# Shaping a minibinder against a nucleoside diphosphate kinase regulator

The target, a nucleoside diphosphate kinase regulator from Alphaproteobacteria: MARTSRPPVTIASDTLDRLERLAEGAMARNPDLADRLLTELARARVLPPERMPEDVAGIGSAVTFRDETTGREQTVVLAWPEDADIAAGRASVLTPIGVALIGLRAGARFPWDTRAGETRELTVLAVGRADPVTPAA

The starting binder, a helical miniprotein: MEIEDLDPEEYELLEEIARVYQESIEVPGRDSELAKEYARRLASLAEEFERLLGISKQEANELIQDYIFDN

Backbone model:
């Protein structure tokens, strides 16, 4: 029985351990975010990196998504926290948007709660490589 | 450091960063001159945030992005 309608999550085996350590390290400072990341990792399908589909978001992926309420589209590049740079469009995987996007396939739809208390639906439109063909912001 | 720990000056800067970020995602074309201008503004504000809090770039970006995307 499906207890949620969350989209499938697929994570590369060579990054899983680091993602788990990041989530555990964040537990004291941001327990809600850490718990969300650990929950996603616990349900993830794990594949070796050479078998990861190109349309599944991983570290270094340029992920384009759309807010279905507003039609607004944006692209972020998922990054490890030490490589995050808001000015360059690199979103840390250890952020709410990073946790929501990591491991999702193009076409995935997921709910998103705004700070104003609205629930929106976001759709992953595209997943690409940030290098060499996808420019970082 | 947590967002709840920020004093009013720090918080105001964080809110300005979030506002500039929101404007930046409305800009068509990632390589446009306007997009580059927003990138420079965000970089400058983020550096100011680092200096104000006395924290590393990584820590500053974590706070900024946690605030921006915590919806």
């Amino acid at each position: 029985m499906a207890r949620t309608s969350r989209p499938p999550v697929t994570i590369a085996s060579d990054t899983l351990d680091r993602l788990e350590r990041l989530a555990e390290g964040a537990m004291a400072r941001n327990p809600d975010l850490a718990d969300r990341l650990l929950t996603e990792l616990a349900r993830a399908r794990v594949l070796p990196p050479e078998r990861m589909p190109e349309d599944v978001a991983g570290i270094g992926s340029a992920v384009t998504f759309r807010d279905e309420t507003t039609g607004r589209e944006q692209t972020v590049v998922l990054a490890w926290p030490e490589d995050a740079d808001i000015a360059a469009g690199r979103a840390s995987v250890l952020t709410p948007i990073g946790v929501a996007l990591i491991g999702l396939r193009a076409g995935a739809r997921f709910p998103w709660d705004t700070r104003a208390g609205e629930t929106r639906e976001l759709t992953v439109l595209a997943v690409g490589r940030a290098d060499p063909v996808t420019p970082a912001a | 450091m947590e967002i709840e720990d920020l004093d009013p000056e720090e918080y105001e800067l964080l809110e300005e960063i979030a506002r500039v970020y929101q404007e930046s995602i409305e800009v068509p074309g990632r390589d446009s001159e306007l997009a580059k201008e927003y990138a420079r503004r965000l970089a400058s504000l983020a550096e100011e945030f680092e200096r104000l809090l006395g924290i590393s770039k990584q820590e500053a970006n974590e706070l900024i992005q946690d605030y921006i995307f915590d919806n």

Binder helix 1 lies against the target strand carrying R72 and Q74. Helix 3 runs past P81, the A84–D85 loop and I86 toward T95, I97 and R115. Numbers above 71 belong to the target, and lower ones to the binder unless stated. Every structure and binding effect here is computed, not measured.

## Helix 3 and the target's acidic loop

Are K57Y, Q58N and N61D likely to gain or lose affinity? The prediction is a loss. On helix 3, Y57 trades a salt bridge with D85 for a hydrogen bond, N58 only grazes P81, and D61 brings negative charge close to D85. The binder shifts and Y21 loses its bond to Q74. Repulsion plausibly contributes, and the starting design remains the running best.

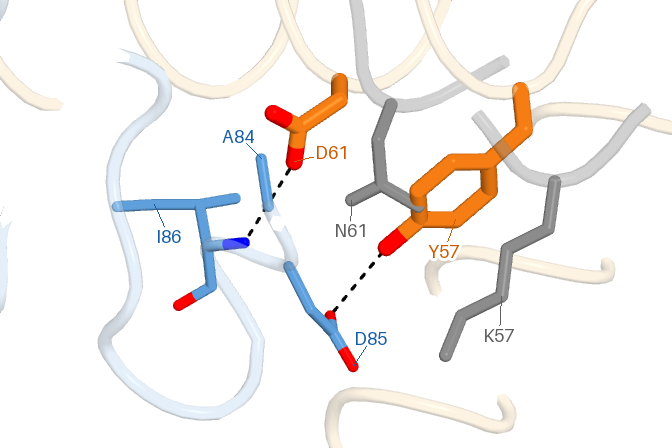
N61D and K57Y near target A84, D85 and I86, with old side chains gray, new ones orange and target residues blue. Only one of the repeated predictions is pictured each time, with dashes for its possible hydrogen bonds; the text goes by what most predictions agree on, which may be fewer bonds.

Could E26K, E62Y and F69Y give a tighter hold? No, the predicted hold stays similar. K26 forfeits helix 1's salt bridge to R72, while on helix 3, Y62 hydrogen-bonds to target N30 and Y69 adds V76 and A91 to its I97 contact. Gains and losses may cancel, and none of the mutations is kept.

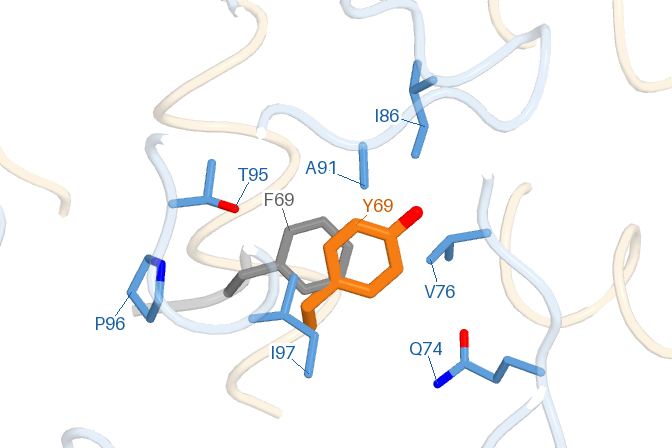
F69Y amid target V76, I86, A91 and I97.

## The binder's C-terminal end and helix 1

What's the verdict on I68V and N71Q? Favourable: predicted binding improves, making this the running best. The shorter V68 only brushes I86, and terminal Q71 makes little contact. Nearby, F69 now reaches I86 and D66 pairs with R115, so the benefit may lie in how the helix settles.

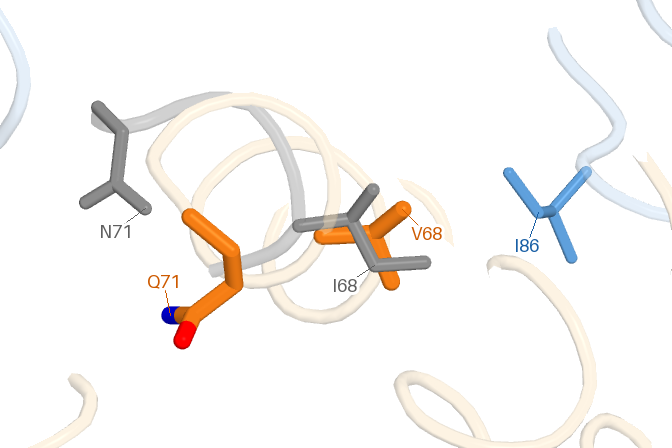
N71Q and I68V with target I86, the old binder overlaid on the new pose.

Do I25Y and D66W make the binder stick better? No, modelled binding worsens, and both are dropped. Y25 adds a hydrogen bond and packing with R72, but its neighbour Y21 loses the bond to Q74. W66 gives up the R115 salt bridge to lie against target N30. The new contacts apparently fail to repay the old.

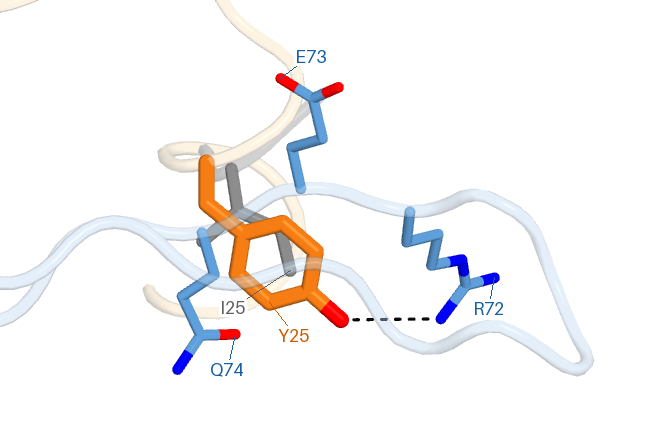
I25Y beside target R72, E73 and Q74.

Is affinity likely to rise or fall with E2I, Q58F and D70G? It is predicted to rise, and all three carry forward. I2, in the N-terminal loop, makes no lasting contact. F58 covers P81 and E82 as glutamine did, and an aromatic ring generally suits proline. G70 gives up a salt bridge with R115 but bonds to it backbone to backbone, while Q65 and V68 gain packing.

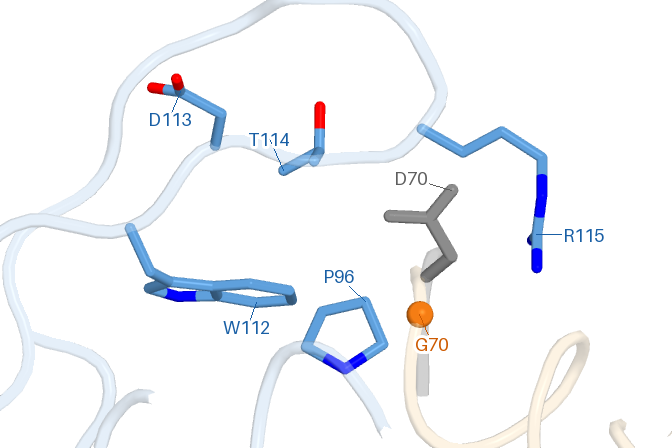
D70G near target P96, W112 and R115.

Could A39G, Q65E, D66Y and G70L tighten the hold? No, the predicted hold is far looser, with no reliable binding arrangement, so the set is discarded. Q65 had bonded to the backbone of R90 and S92, and glutamate lacks its hydrogen-bond donor. D66 and G70 had engaged R115, and glycine could destabilize helix 2. Any of these might matter.

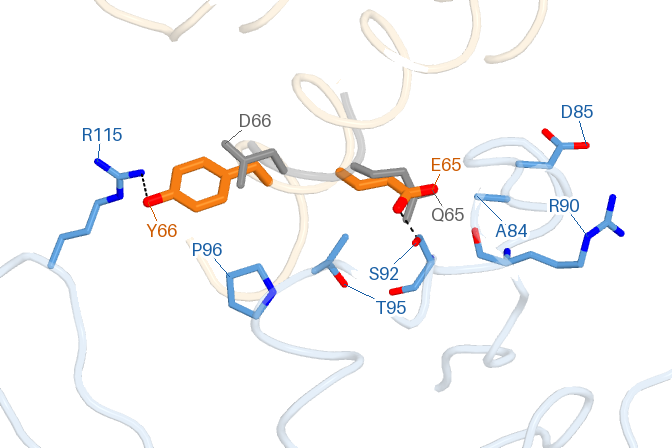
Q65E and D66Y near target R90, S92, T95 and R115.

How do Y11F, P28Q and D66L fare? Favourably: computed binding improves, giving a new running best. F11, on helix 1, stays clear of the target. Q28, in the following loop, hydrogen-bonds to the T75 backbone, which proline's side chain cannot do. L66 exchanges the R115 salt bridge for packing on T95 and keeps its backbone bond to R115, so charge here seems dispensable.

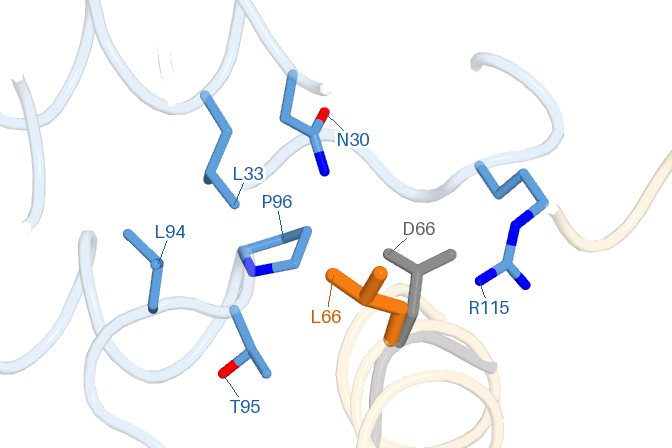
D66L among target L94, T95, P96 and R115.

## The R72 strand and the I86 patch

Would I2K, Q22R, F58H and G70N help the binder stick? No, binding is predicted to worsen, and the running best stands. R22 loses helix 1's hydrogen bond to R72, perhaps because both are positive. H58 lets go of P81 and E82, and N70 swaps the backbone bond with R115 for contact with P96. K2 merely skims target R29, as isoleucine did.

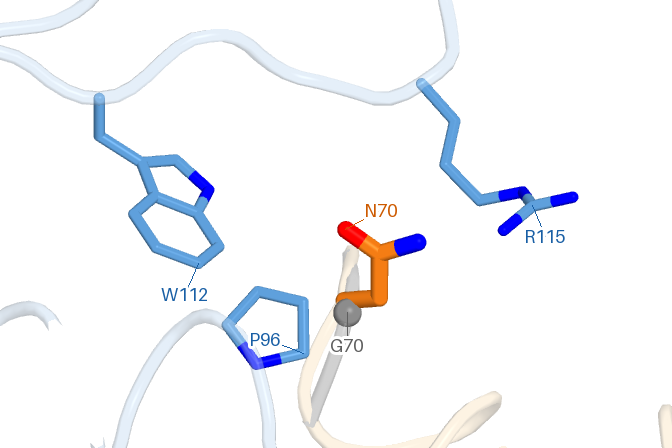
G70N near target P96, W112 and R115.

Should we expect a gain or a loss from I3L, Y21F and Q22M? The expectation is a loss, so none is kept. F21 still rests on I86 but lacks the hydroxyl that bonded to Q74, and M22 loses the bond to R72. L3 gives up only a faint touch on R115. The two missing hydrogen bonds are the likeliest explanation.

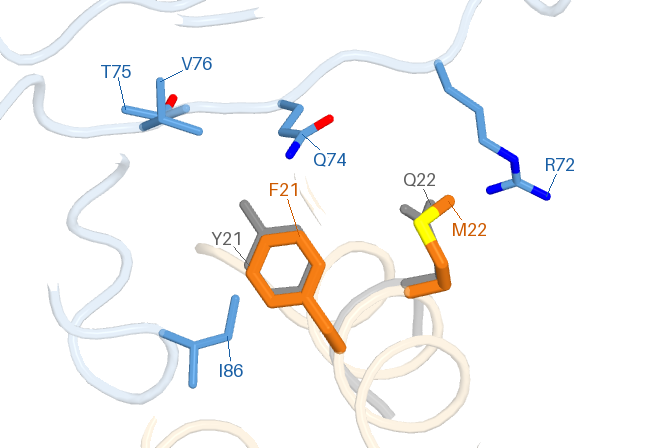
Y21F and Q22M near target R72, Q74 and I86.

Could I2M, I25V, A35E and N61Q strengthen the grip? Yes, the modelled grip is tighter, and this becomes the running best. V25 touches R72 as well as Q74. Where N61 had bonded to the A84 backbone, the longer Q61 lies along A84 and D85 and bonds to the I86 backbone. M2 and helix 2's E35 make little or no contact, so positions 25 and 61 are the more plausible contributors.

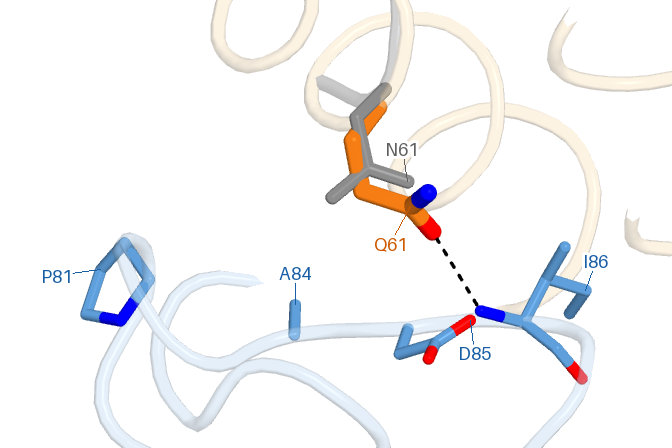
N61Q beside target A84, D85 and I86.

What about Q22R, E26D and Q61D? Unfavourable, with weaker predicted binding, so they are set aside. R22 keeps its backbone bond to R72, but its side chain replaces a hydrogen bond with like charge. D26 preserves the salt bridge, while D61 loses hold of the acidic loop. Both R22 and D61 carry the same charge as the target residue they face.

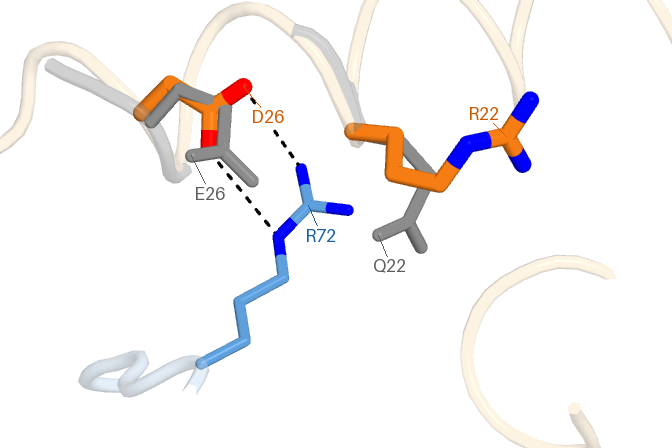
Q22R and E26D around target R72.

## Along helix 3 and its neighbouring helices

Do Q22N, L66D, V68I and F69W improve binding? No, they are predicted to weaken it, and none carries forward. N22 retains one hydrogen bond to R72 but no packing, D66 leaves T95, and I68 still meets I86. W69 keeps most of phenylalanine's contacts, trading T95 for R90. Q65 loses its packing on A84, A91 and S92, possibly nudged by the larger ring.

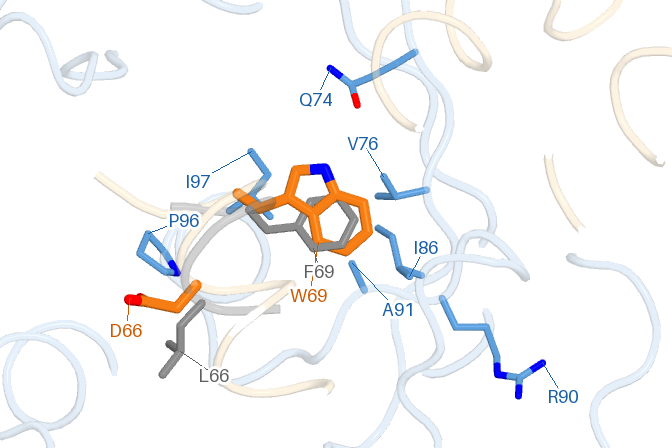
F69W and L66D with target V76, I86, R90, A91 and I97.

Are Y21S, V25A and Q65R likely to raise or lower affinity? They lower predicted affinity sharply, leaving no dependable placement on the target, and are dropped. Serine and alanine strip bulk from helix 1, where Y21 met I86 and V25 met the R72 strand. Arginine may be too long for Q65's place against R90 and S92, though the effects cannot be separated.

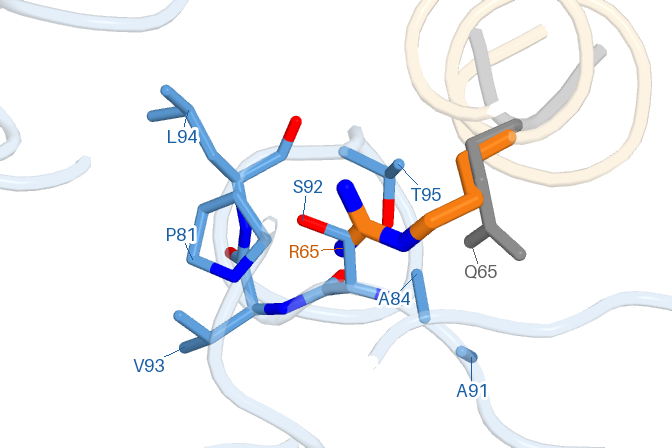
Q65R near target A84, A91, S92 and T95, the variant overlaid on the earlier design's pose.

Could Q61L and L66V make the hold firmer? No, the computed hold loosens, and the running best is unchanged. Leucine's side chain cannot hydrogen-bond to the I86 backbone, and L61 disengages. The shorter V66 only grazes T95 and its surroundings. F58 and Q65 also lose some packing.

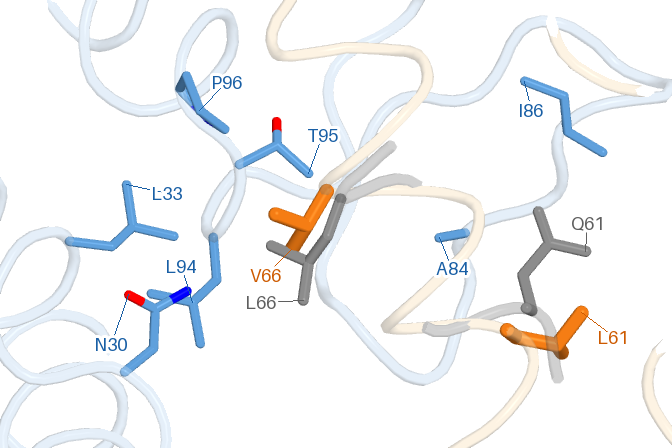
L66V and Q61L near target A84, I86, L94 and T95.

What's the verdict on Y21W, A39L, Q61H and L66I? Unfavourable: predicted binding weakens, so they are left behind. W21 keeps the Q74 bond and adds V76 and G89, helix 2's L39 reaches A87, and I66 stays on T95. However, H61 hardly meets A84 and V25 loses R72, which may outweigh the extra packing.

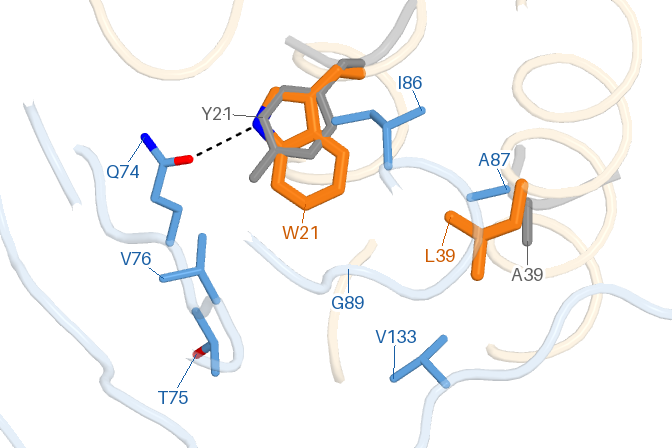
Y21W and A39L near target Q74, V76, I86 and A87.

Will Y21A, A39I and A43V make the binder stick better? No, modelled binding is worse, and the running best stays. A21 still touches I86 but cannot bond to Q74, while Q22 loses a bond to R72 and Q71 its bond to W112. On helix 2, I39 and V43 only skim A87, as the alanines did, offering little in return.

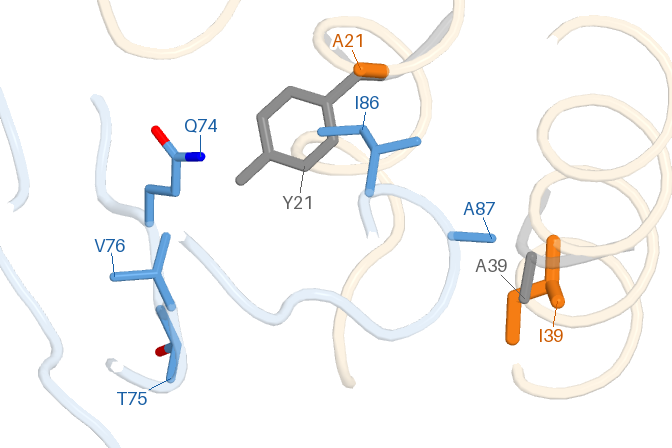
Y21A and A39I near target Q74, I86 and A87.

Is affinity likely to grow or shrink with A39M, F69V and G70W? A large drop is predicted, and the set is dropped. V69 keeps T95 and I97 but loses V76, I86, A91 and the backbone bond with I97. W70 leans on P96, W112 and R115, yet Q71 loses its W112 bond, and M39 scarcely meets A87. Underfilling the hydrophobic patch is a likely cause.

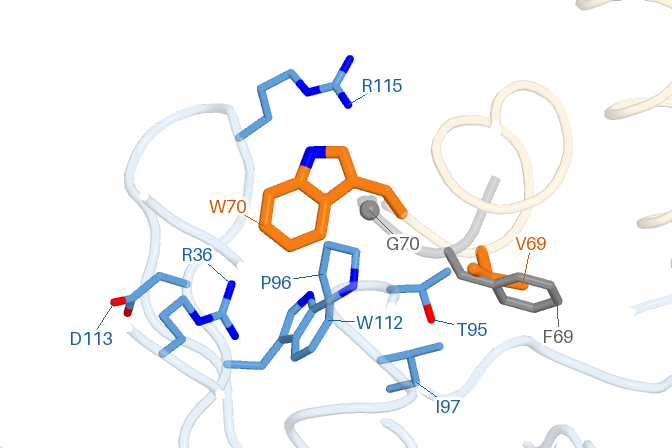
F69V and G70W near target T95, P96, I97, W112 and R115.

## What this target wants from a binder

The overall best comes from the round introducing I2M, I25V, A35E and N61Q, and is predicted to bind far better than the start, with a confidently modelled interface.

Its sequence: MMIEDLDPEEFELLEEIARVYQESVEVQGRDSELEKEYARRLASLAEEFERLLGISKFEAQELIQLYVFGQ

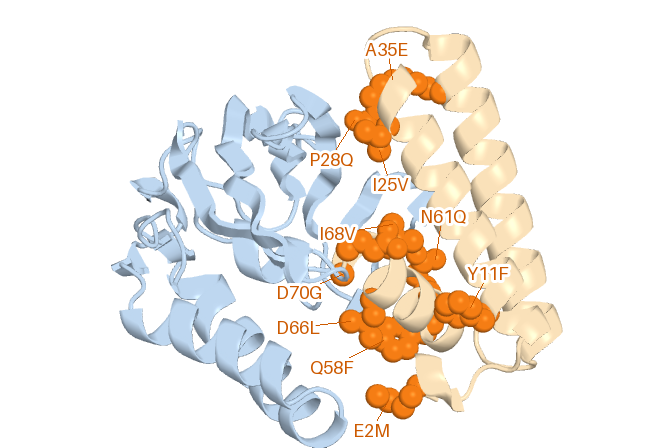
The final complex, target pale blue and binder pale orange, with side chains that differ from the start as orange spheres.

Because mutations came in groups, each preference is an inference. On helix 3, the predictions favor hydrophobic side chains around target I86: I64, V68 and especially F69, which also spans V76, A91, T95 and I97. Neutral amides at Q61 and Q65 bond to the target's backbone. F58 covers P81, L66 rests on T95, and glycine suits position 70.

On helix 1, they favor Y21, whose ring meets I86 and whose hydroxyl bonds to Q74, with a compact V25 alongside. Q22 and an acid at position 26 engage R72, and Q28 in the next loop reaches the T75 backbone.

The predictions discourage arginine at 22 facing R72, aspartate at 61 facing D85, charge at 65, and shrinking the rings at 21 or 69. Larger side chains at 39 or 70 appear only in variants predicted to bind worse, so added bulk is no sure route to a better fit.